Side-chain replacements in a nanobody against acyl carrier protein

The target is a bacterial acyl carrier protein, with the sequence: MITESNRRVVKYMDEIFNKVKKIVADQLSVNEADVQIDSTFIDDLGADSLDIVELIMAFEEEFEIEIPDDAAEKIKTVKDAVDYIEKQK

The starting nanobody, numbered sequentially along its chain like the target, was: QVQLQESGGGLVQAGGSLRLSCAASGTTRRILGMGWYRQAPGKEREFVATILRLGTINYADSVKGRFTISRDNAKNTVYLQMNSLKPEDTAVYYCAVTLKIGPRKGDFETYWGQGTQVTVSS

Here is the predicted structure of the unmutated complex.
């Protein structure tokens, strides 16, 4: 059942995903349509090791958070990034 | 601004070992990676080794298997263990740190230490 509080959370998660998608598309020079929630940065979107470091730093800047290296190592998909960012807010 | 302090250079016989250290201080938040470069007299500065924020390591072909880069994140310090040294390794070794300086992809700037002399005698 979706309550008023759950509707706010769902809308907030959509906003996080949309911002992450735009960052990923810009940084990796891919179309936003190709960036899906289950996309892997390396295998699906063609990121190299430097791209990953830059993506992590871009997420930190956009969402005003710190992503420790051990957490960043676990961020392999768009969903991983969205989930981490949501838990930090 | 970031400041880099190298140490550990010196004179060593061929086949010997040295360990270089480089500590970064000042504004160290936006570090993408740290590394080592070297410059022999009359030659251009050349890449030796790097370690990126998330642990990816790269070496120049000329040092693979002989040199090992590592870091201590708590101290913002990078190390270069140099084994099986050869006279051709003689150079000034520079620590480098690459910082993200702006929001766009590729907005990097590399800062250099003062250098430490490594001399390998026959």
């Amino acid at each position: 059942m979706i309550t008023e509080s759950n509707r706010r959370v769902v809308k907030y998660m959509d906003e996080i995903f949309n911002k992450v998608k735009k960052i990923v598309a810009d940084q990796l020079s891919v179309n936003e349509a190709d960036v899906q929630i289950d996309s892997t940065f390396i295998d699906d979107l063609g990121a190299d090791s430097l791209d990953i470091v830059e993506l992590i730093m871009a997420f930190e800047e956009e969402f005003e958070i710190e992503i420790p290296d051990d957490a960043a190592e676990k961020i392999k998909t768009v969903k991983d990034a969205v989930d981490y960012i949501e838990k930090q807010k | 601004q970031v400041q880099l302090q190298e140490s550990g250079g010196g004179l060593v016989q061929a086949g010997g070992s040295l360990r270089l250290s480089c500590a970064a201080s000042g504004t160290t938040r936006r570090i993408l990676g740290m590394g080592w470069y070297r410059q022999a007299p009359g030659k251009e500065r050349e890449f030796v080794a790097t370690i990126l924020r998330l642990g990816t390591i790269n070496y120049a072909d000329s040092v693979k298997g002989r040199f090992t880069i590592s870091r201590d994140n708590a101290k913002n310090t990078v190390y270069l263990q140099m084994n099986s040294l050869k006279p051709e390794d003689t150079a000034v070794y520079y620590c480098a740190v690459t910082l993200k300086i702006g929001p766009r992809k590729g907005d990097f700037e590399t800062y250099w230490g003062q250098g430490t002399q490594v001399t390998v005698s026959s």

All structures and binding outcomes described here came from computation, and none was measured.

The first variant combined R30K and G33A in the binder's CDR1, and predicted affinity rose. R30 had rested against target M57 and formed a salt bridge with E61, whereas K30 paired with E60 and lay against E66. A33, like the glycine before it, made no lasting contact. Elsewhere, binder L52 reached target L50 and binder R53 reached M57, while CDR3 lost its polar links to target E54. Lysine may suit this acidic patch, or alanine may steady the loop, but their contributions could not be separated. Both replacements entered the baseline, the best design so far.

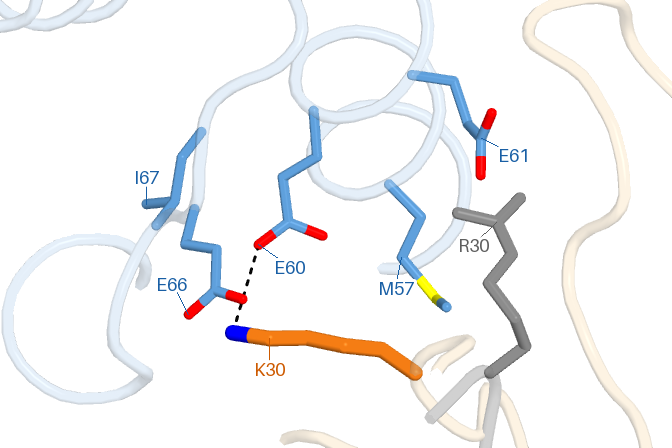
R30K near target M57, E60, E61 and E66, with the old side chain in gray, the new one in orange and target residues in blue. Only one of the repeated predictions is pictured each time, with dashes for its possible hydrogen bonds; the discussion ignores those that don't recur across predictions.

With R53E in CDR2 and R104F in CDR3, the nanobody was predicted to bind far more weakly, and the complex could not be modelled reliably. R53 had formed salt bridges with target E60 and D69, hydrogen bonded to the I67 backbone and leaned against V53 and M57. R104 had only grazed target D26 and Q27. A glutamate between two carboxylates would probably be repelled, although R104F may have shared the blame. Neither was kept.

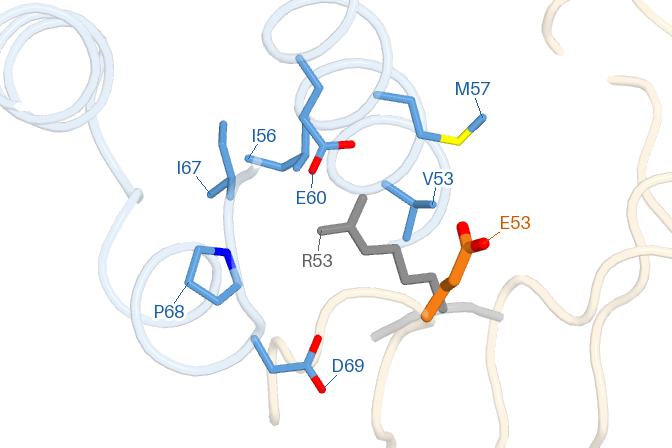
R53E beside target V53, M57, E60, I67 and D69.

L32F, in CDR1, raised predicted affinity. The leucine had touched target E54 and M57, and the phenylalanine extended this contact to L50 and V53. A broad, nonpolar ring plausibly covered this face of the helix more fully. Binder K100 and G106 also recovered their salt bridge and backbone hydrogen bond to target E54, though a few other contacts lapsed, including the K30 bridge to target E60. F32 joined the baseline.

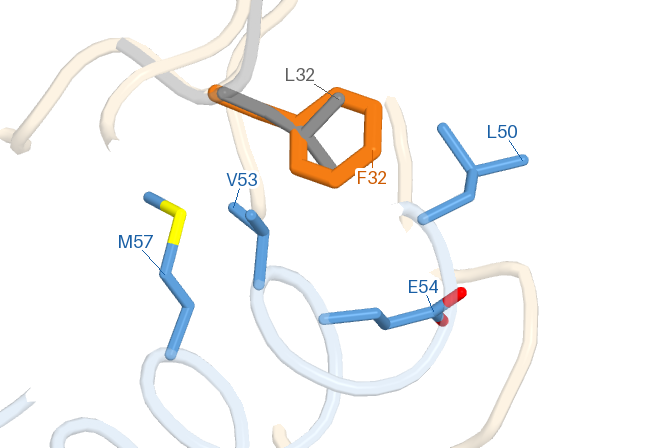
L32F against target L50, V53, E54 and M57.

Predicted affinity fell sharply with K105I in CDR3. The lysine had lain along target D26 and Q27, with its backbone hydrogen bonded to D26. Isoleucine kept only the Q27 contact, and binder K100 slipped away from target A58. A branched, uncharged side chain seemed a poor match for this polar edge, and it may have shifted the backbone too. K105 stayed.

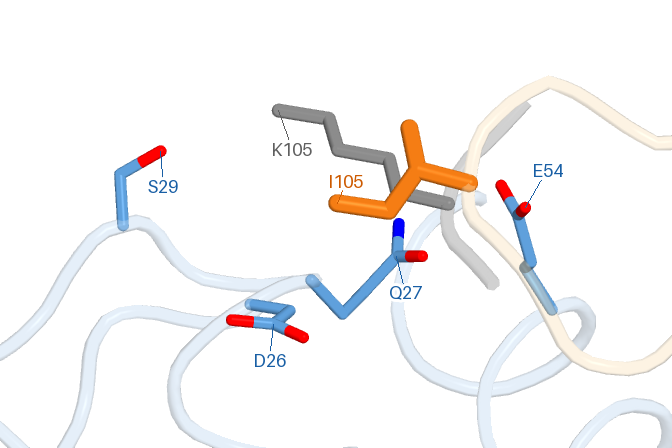
K105I near target D26, Q27, S29 and E54.

D107E, also in CDR3, left predicted affinity essentially unchanged. Both aspartate and glutamate merely brushed target E54, so the extra methylene group apparently had little to act on. The baseline retained D107.

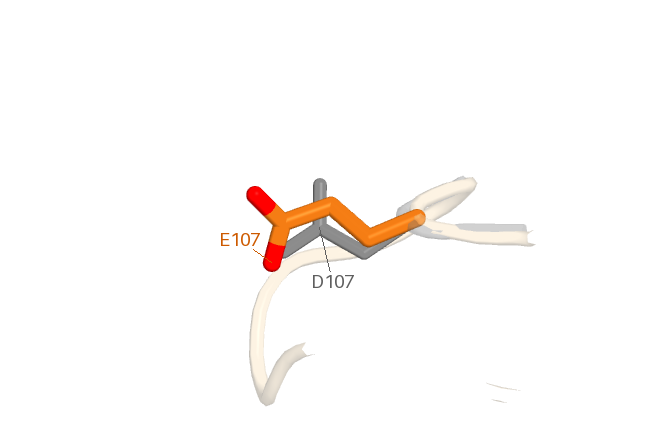
D107E, with no target residue near enough to be drawn.

Enlarging the CDR1 ring with F32W was expected to reduce affinity greatly. Tryptophan still met target L50, V53 and M57 but lost the E54 contact that phenylalanine had made. That difference was small for so large a drop, and the likeliest inference was that the bulkier indole fitted the helix surface poorly. The replacement was discarded.

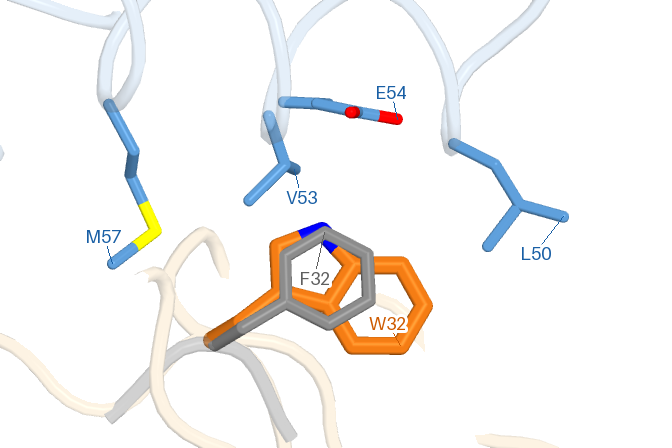
F32W alongside target L50, V53, E54 and M57.

The variant carrying K30I in CDR1 and L54M in CDR2 was predicted to bind more weakly. At binder position 30, a salt bridge with target E66 gave way to a nonpolar contact with M57. M54 preserved the leucine's contacts with target V53, D69 and A72 and added E73. Losing a positive charge beside an acidic loop could explain the decline, but so could the more flexible methionine. Both were dropped.

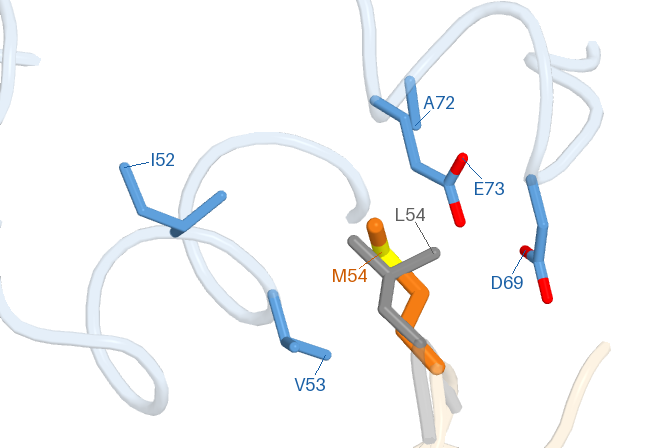
L54M among target V53, D69, A72 and E73.

After L52I in CDR2, the nanobody was predicted to bind about as tightly as before. Isoleucine sat against target L50 and V53, just as leucine had. Binder R53 gained contact with target V53, while F32 lost contact with L50 and E54. Either aliphatic shape seemed adequate for this hydrophobic patch, and L52 remained.

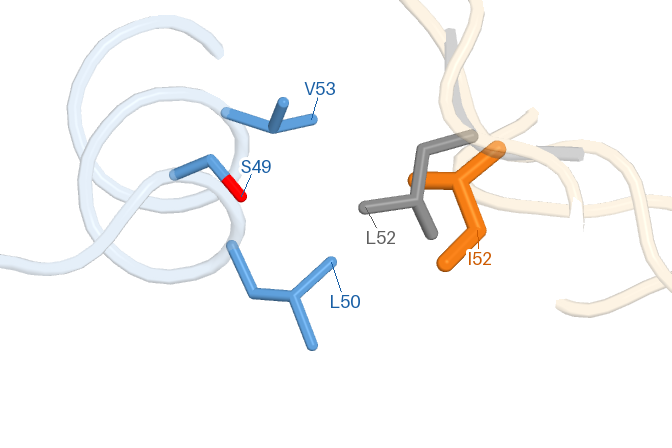
L52I next to target S49, L50 and V53.

R53H caused a steep fall in predicted affinity and left the binding position uncertain. Histidine is shorter than arginine and mostly neutral at physiological pH, so it probably could not bridge target E60 and D69 while also reaching the I67 backbone. As a lone replacement, it showed that the prediction depended heavily on binder position 53. The arginine was retained.

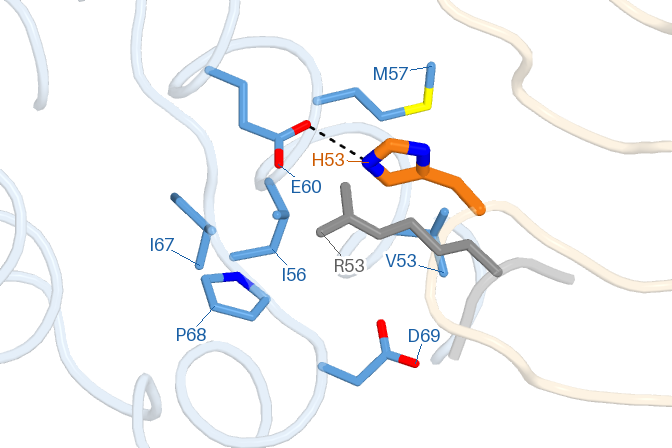
R53H near target M57, E60, I67 and D69.

Pairing R53Y with K105R lowered predicted affinity. Tyrosine lay against target V53, M57 and D69 and hydrogen bonded to D69, but the arginine's salt bridges were gone. Binder K30 took up the links to target E60 and the I67 backbone, while binder L54 lost D69 and A72. In CDR3, R105 added hydrogen bonds to target S29 and the backbone of D26 and Q27. These substitute contacts may have softened the loss of R53, though the effect of each replacement was unresolved. The baseline did not change.

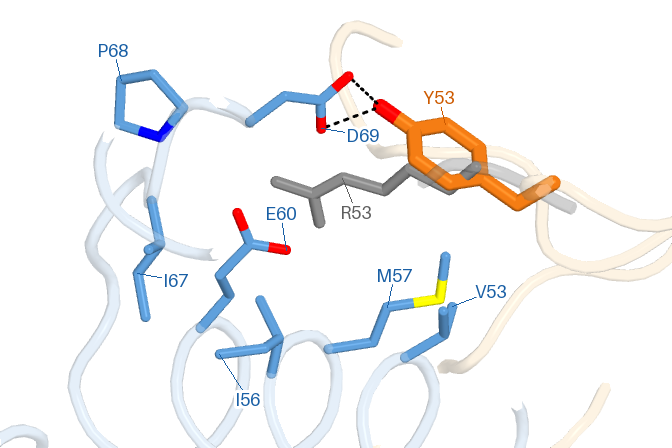
R53Y beside target V53, M57, E60, I67 and D69.

The F32Q variant was predicted to bind much more weakly. Where phenylalanine had covered target L50, V53, E54 and M57, glutamine only skimmed V53 and M57. Binder K100 and K105 also sat less closely against target E54 and Q27, respectively. A polar amide presumably could not stand in for a ring on this largely hydrophobic surface, and F32 was kept.

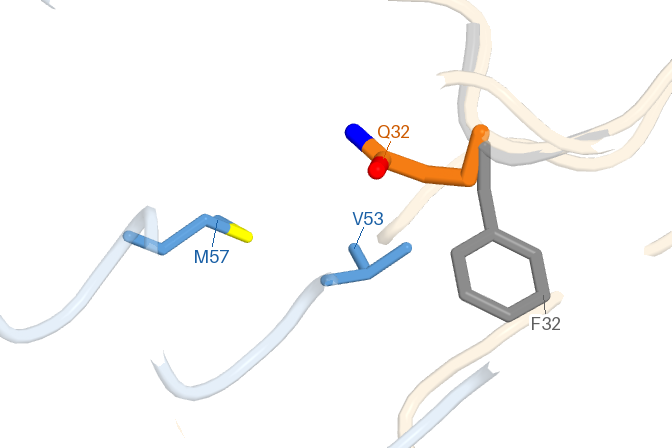
F32Q near target V53 and M57, with the old binder laid onto the new pose.

P103V, in CDR3, was expected to enhance affinity. Proline had rested against target E61 and E62, and valine held those contacts while also reaching I23. The gain may have come from burying a small hydrophobic side chain against that isoleucine, or from freeing the backbone of proline's constraint. V103 became part of the baseline.

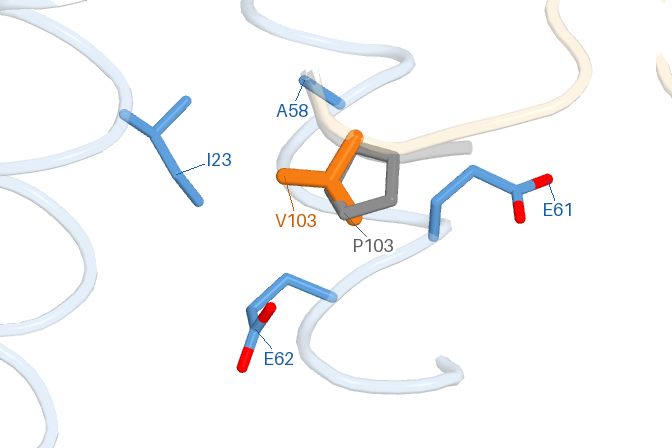
P103V among target I23, A58, E61 and E62.

Predicted affinity declined when L54F was introduced in CDR2. Phenylalanine maintained the leucine's contacts with target V53, D69 and A72 and added I56, so the contacts alone did not explain the result. The rigid ring may have been crowded between the helices. L54 was left in place.

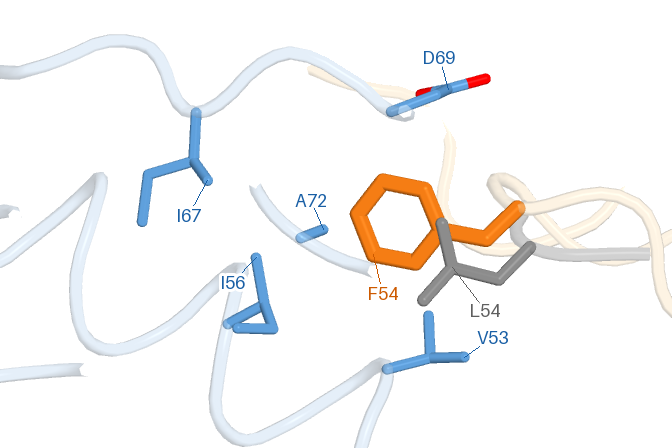
L54F near target V53, I56, D69 and A72.

G102Y in CDR3 brought a large drop in predicted affinity. Tyrosine, like glycine, hardly met target E61, and the differences lay elsewhere. Binder V103 lost target I23, K100 lost A58, and R29 lost a salt bridge with E61, although CDR2 picked up contacts with S49 and V53. Glycine may have allowed a loop shape that tyrosine could not adopt, and it stayed.

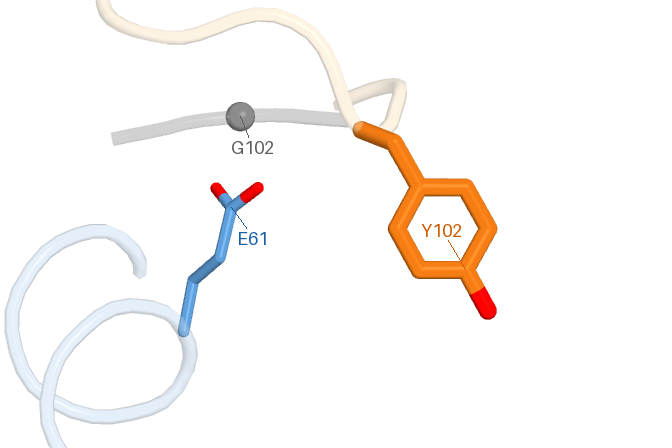
G102Y beside target E61.

With K100R, also in CDR3, the nanobody was predicted to bind far more weakly. Lysine had formed a salt bridge with target E54 while lying along E54, M57 and A58. Arginine kept M57 and A58 but traded the bridge for hydrogen bonds to Q27 and the E54 backbone. Binder G106 lost its hydrogen bond to target E54 as well, and V103 and K105 found new polar partners. The larger guanidinium group seemed to rearrange the loop, so matching the charge was not enough. K100 was preserved.

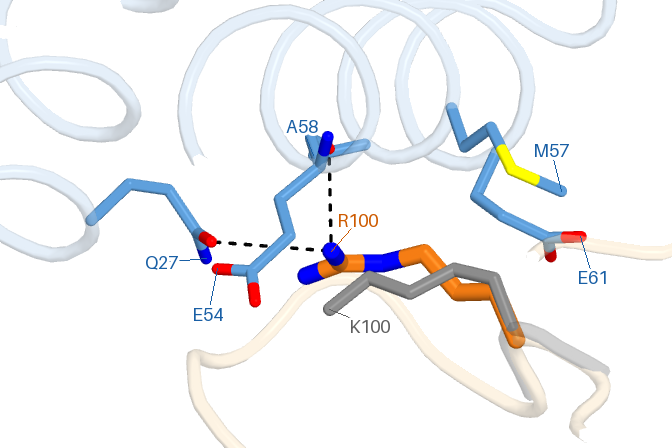
K100R among target Q27, E54, M57, A58 and E61.

Combining R53T with G106S greatly reduced predicted affinity, and no dependable binding arrangement emerged. Threonine lacks the reach and charge that arginine had used at target E60 and D69. Serine added a side chain where the glycine backbone had hydrogen bonded to target E54. Losing R53 could have sufficed, given the histidine variant, so the effect of G106S remained unknown. Neither was carried forward.

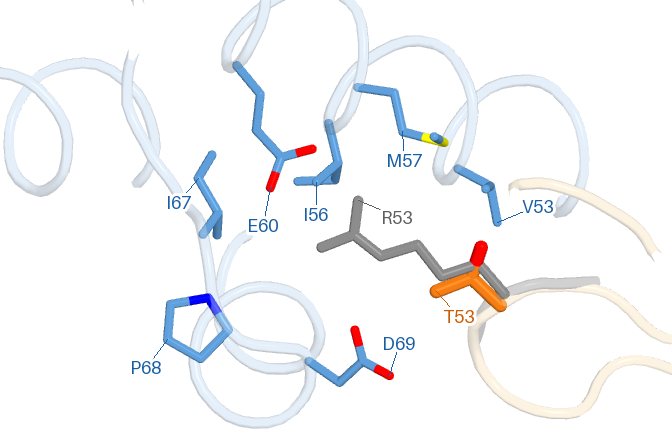
R53T near target M57, E60, I67 and D69, with the variant laid onto the earlier design's pose.

The best design overall carried R30K, L32F, G33A and P103V. It was predicted to bind far more tightly than the starting nanobody, with a confidently modelled interface. Its sequence was: QVQLQESGGGLVQAGGSLRLSCAASGTTRKIFAMGWYRQAPGKEREFVATILRLGTINYADSVKGRFTISRDNAKNTVYLQMNSLKPEDTAVYYCAVTLKIGVRKGDFETYWGQGTQVTVSS

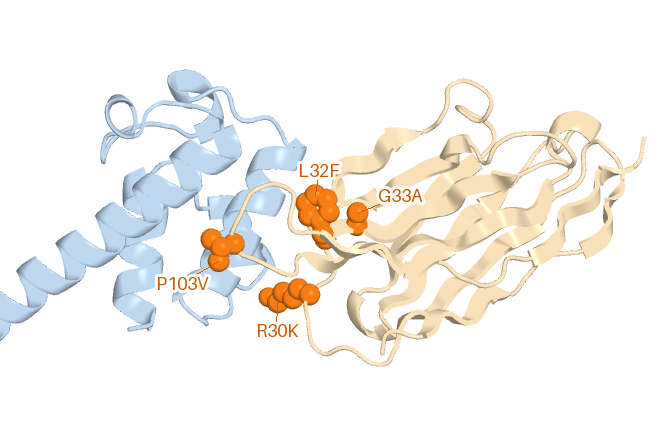
The whole final complex, with the target in pale blue, the binder in pale orange and the side chains that differ from the start as orange spheres.

For this target, the predictions favored hydrophobic coverage of L50, V53 and M57, surrounded by positive charges facing its acidic residues. At the center, binder position 32 did best with phenylalanine, since leucine covered less and tryptophan and glutamine fared poorly. Beside it, position 52 accepted leucine or isoleucine, and position 54 preferred leucine to phenylalanine. Valine at binder position 103 extended the nonpolar contact to target I23.

Among the binder's charged positions, the predictions favored arginine at 53 for target E60 and D69, lysine at 100 for E54, and lysine over isoleucine at 105 for the edge around D26 and Q27. Binder R29 and K30 met target E61, E60 and E66, though neither was tested alone. The models argued against replacing binder R53, exchanging K100 for arginine, or adding bulk at G102, and they did not reliably reward a larger side chain simply for touching more of the target.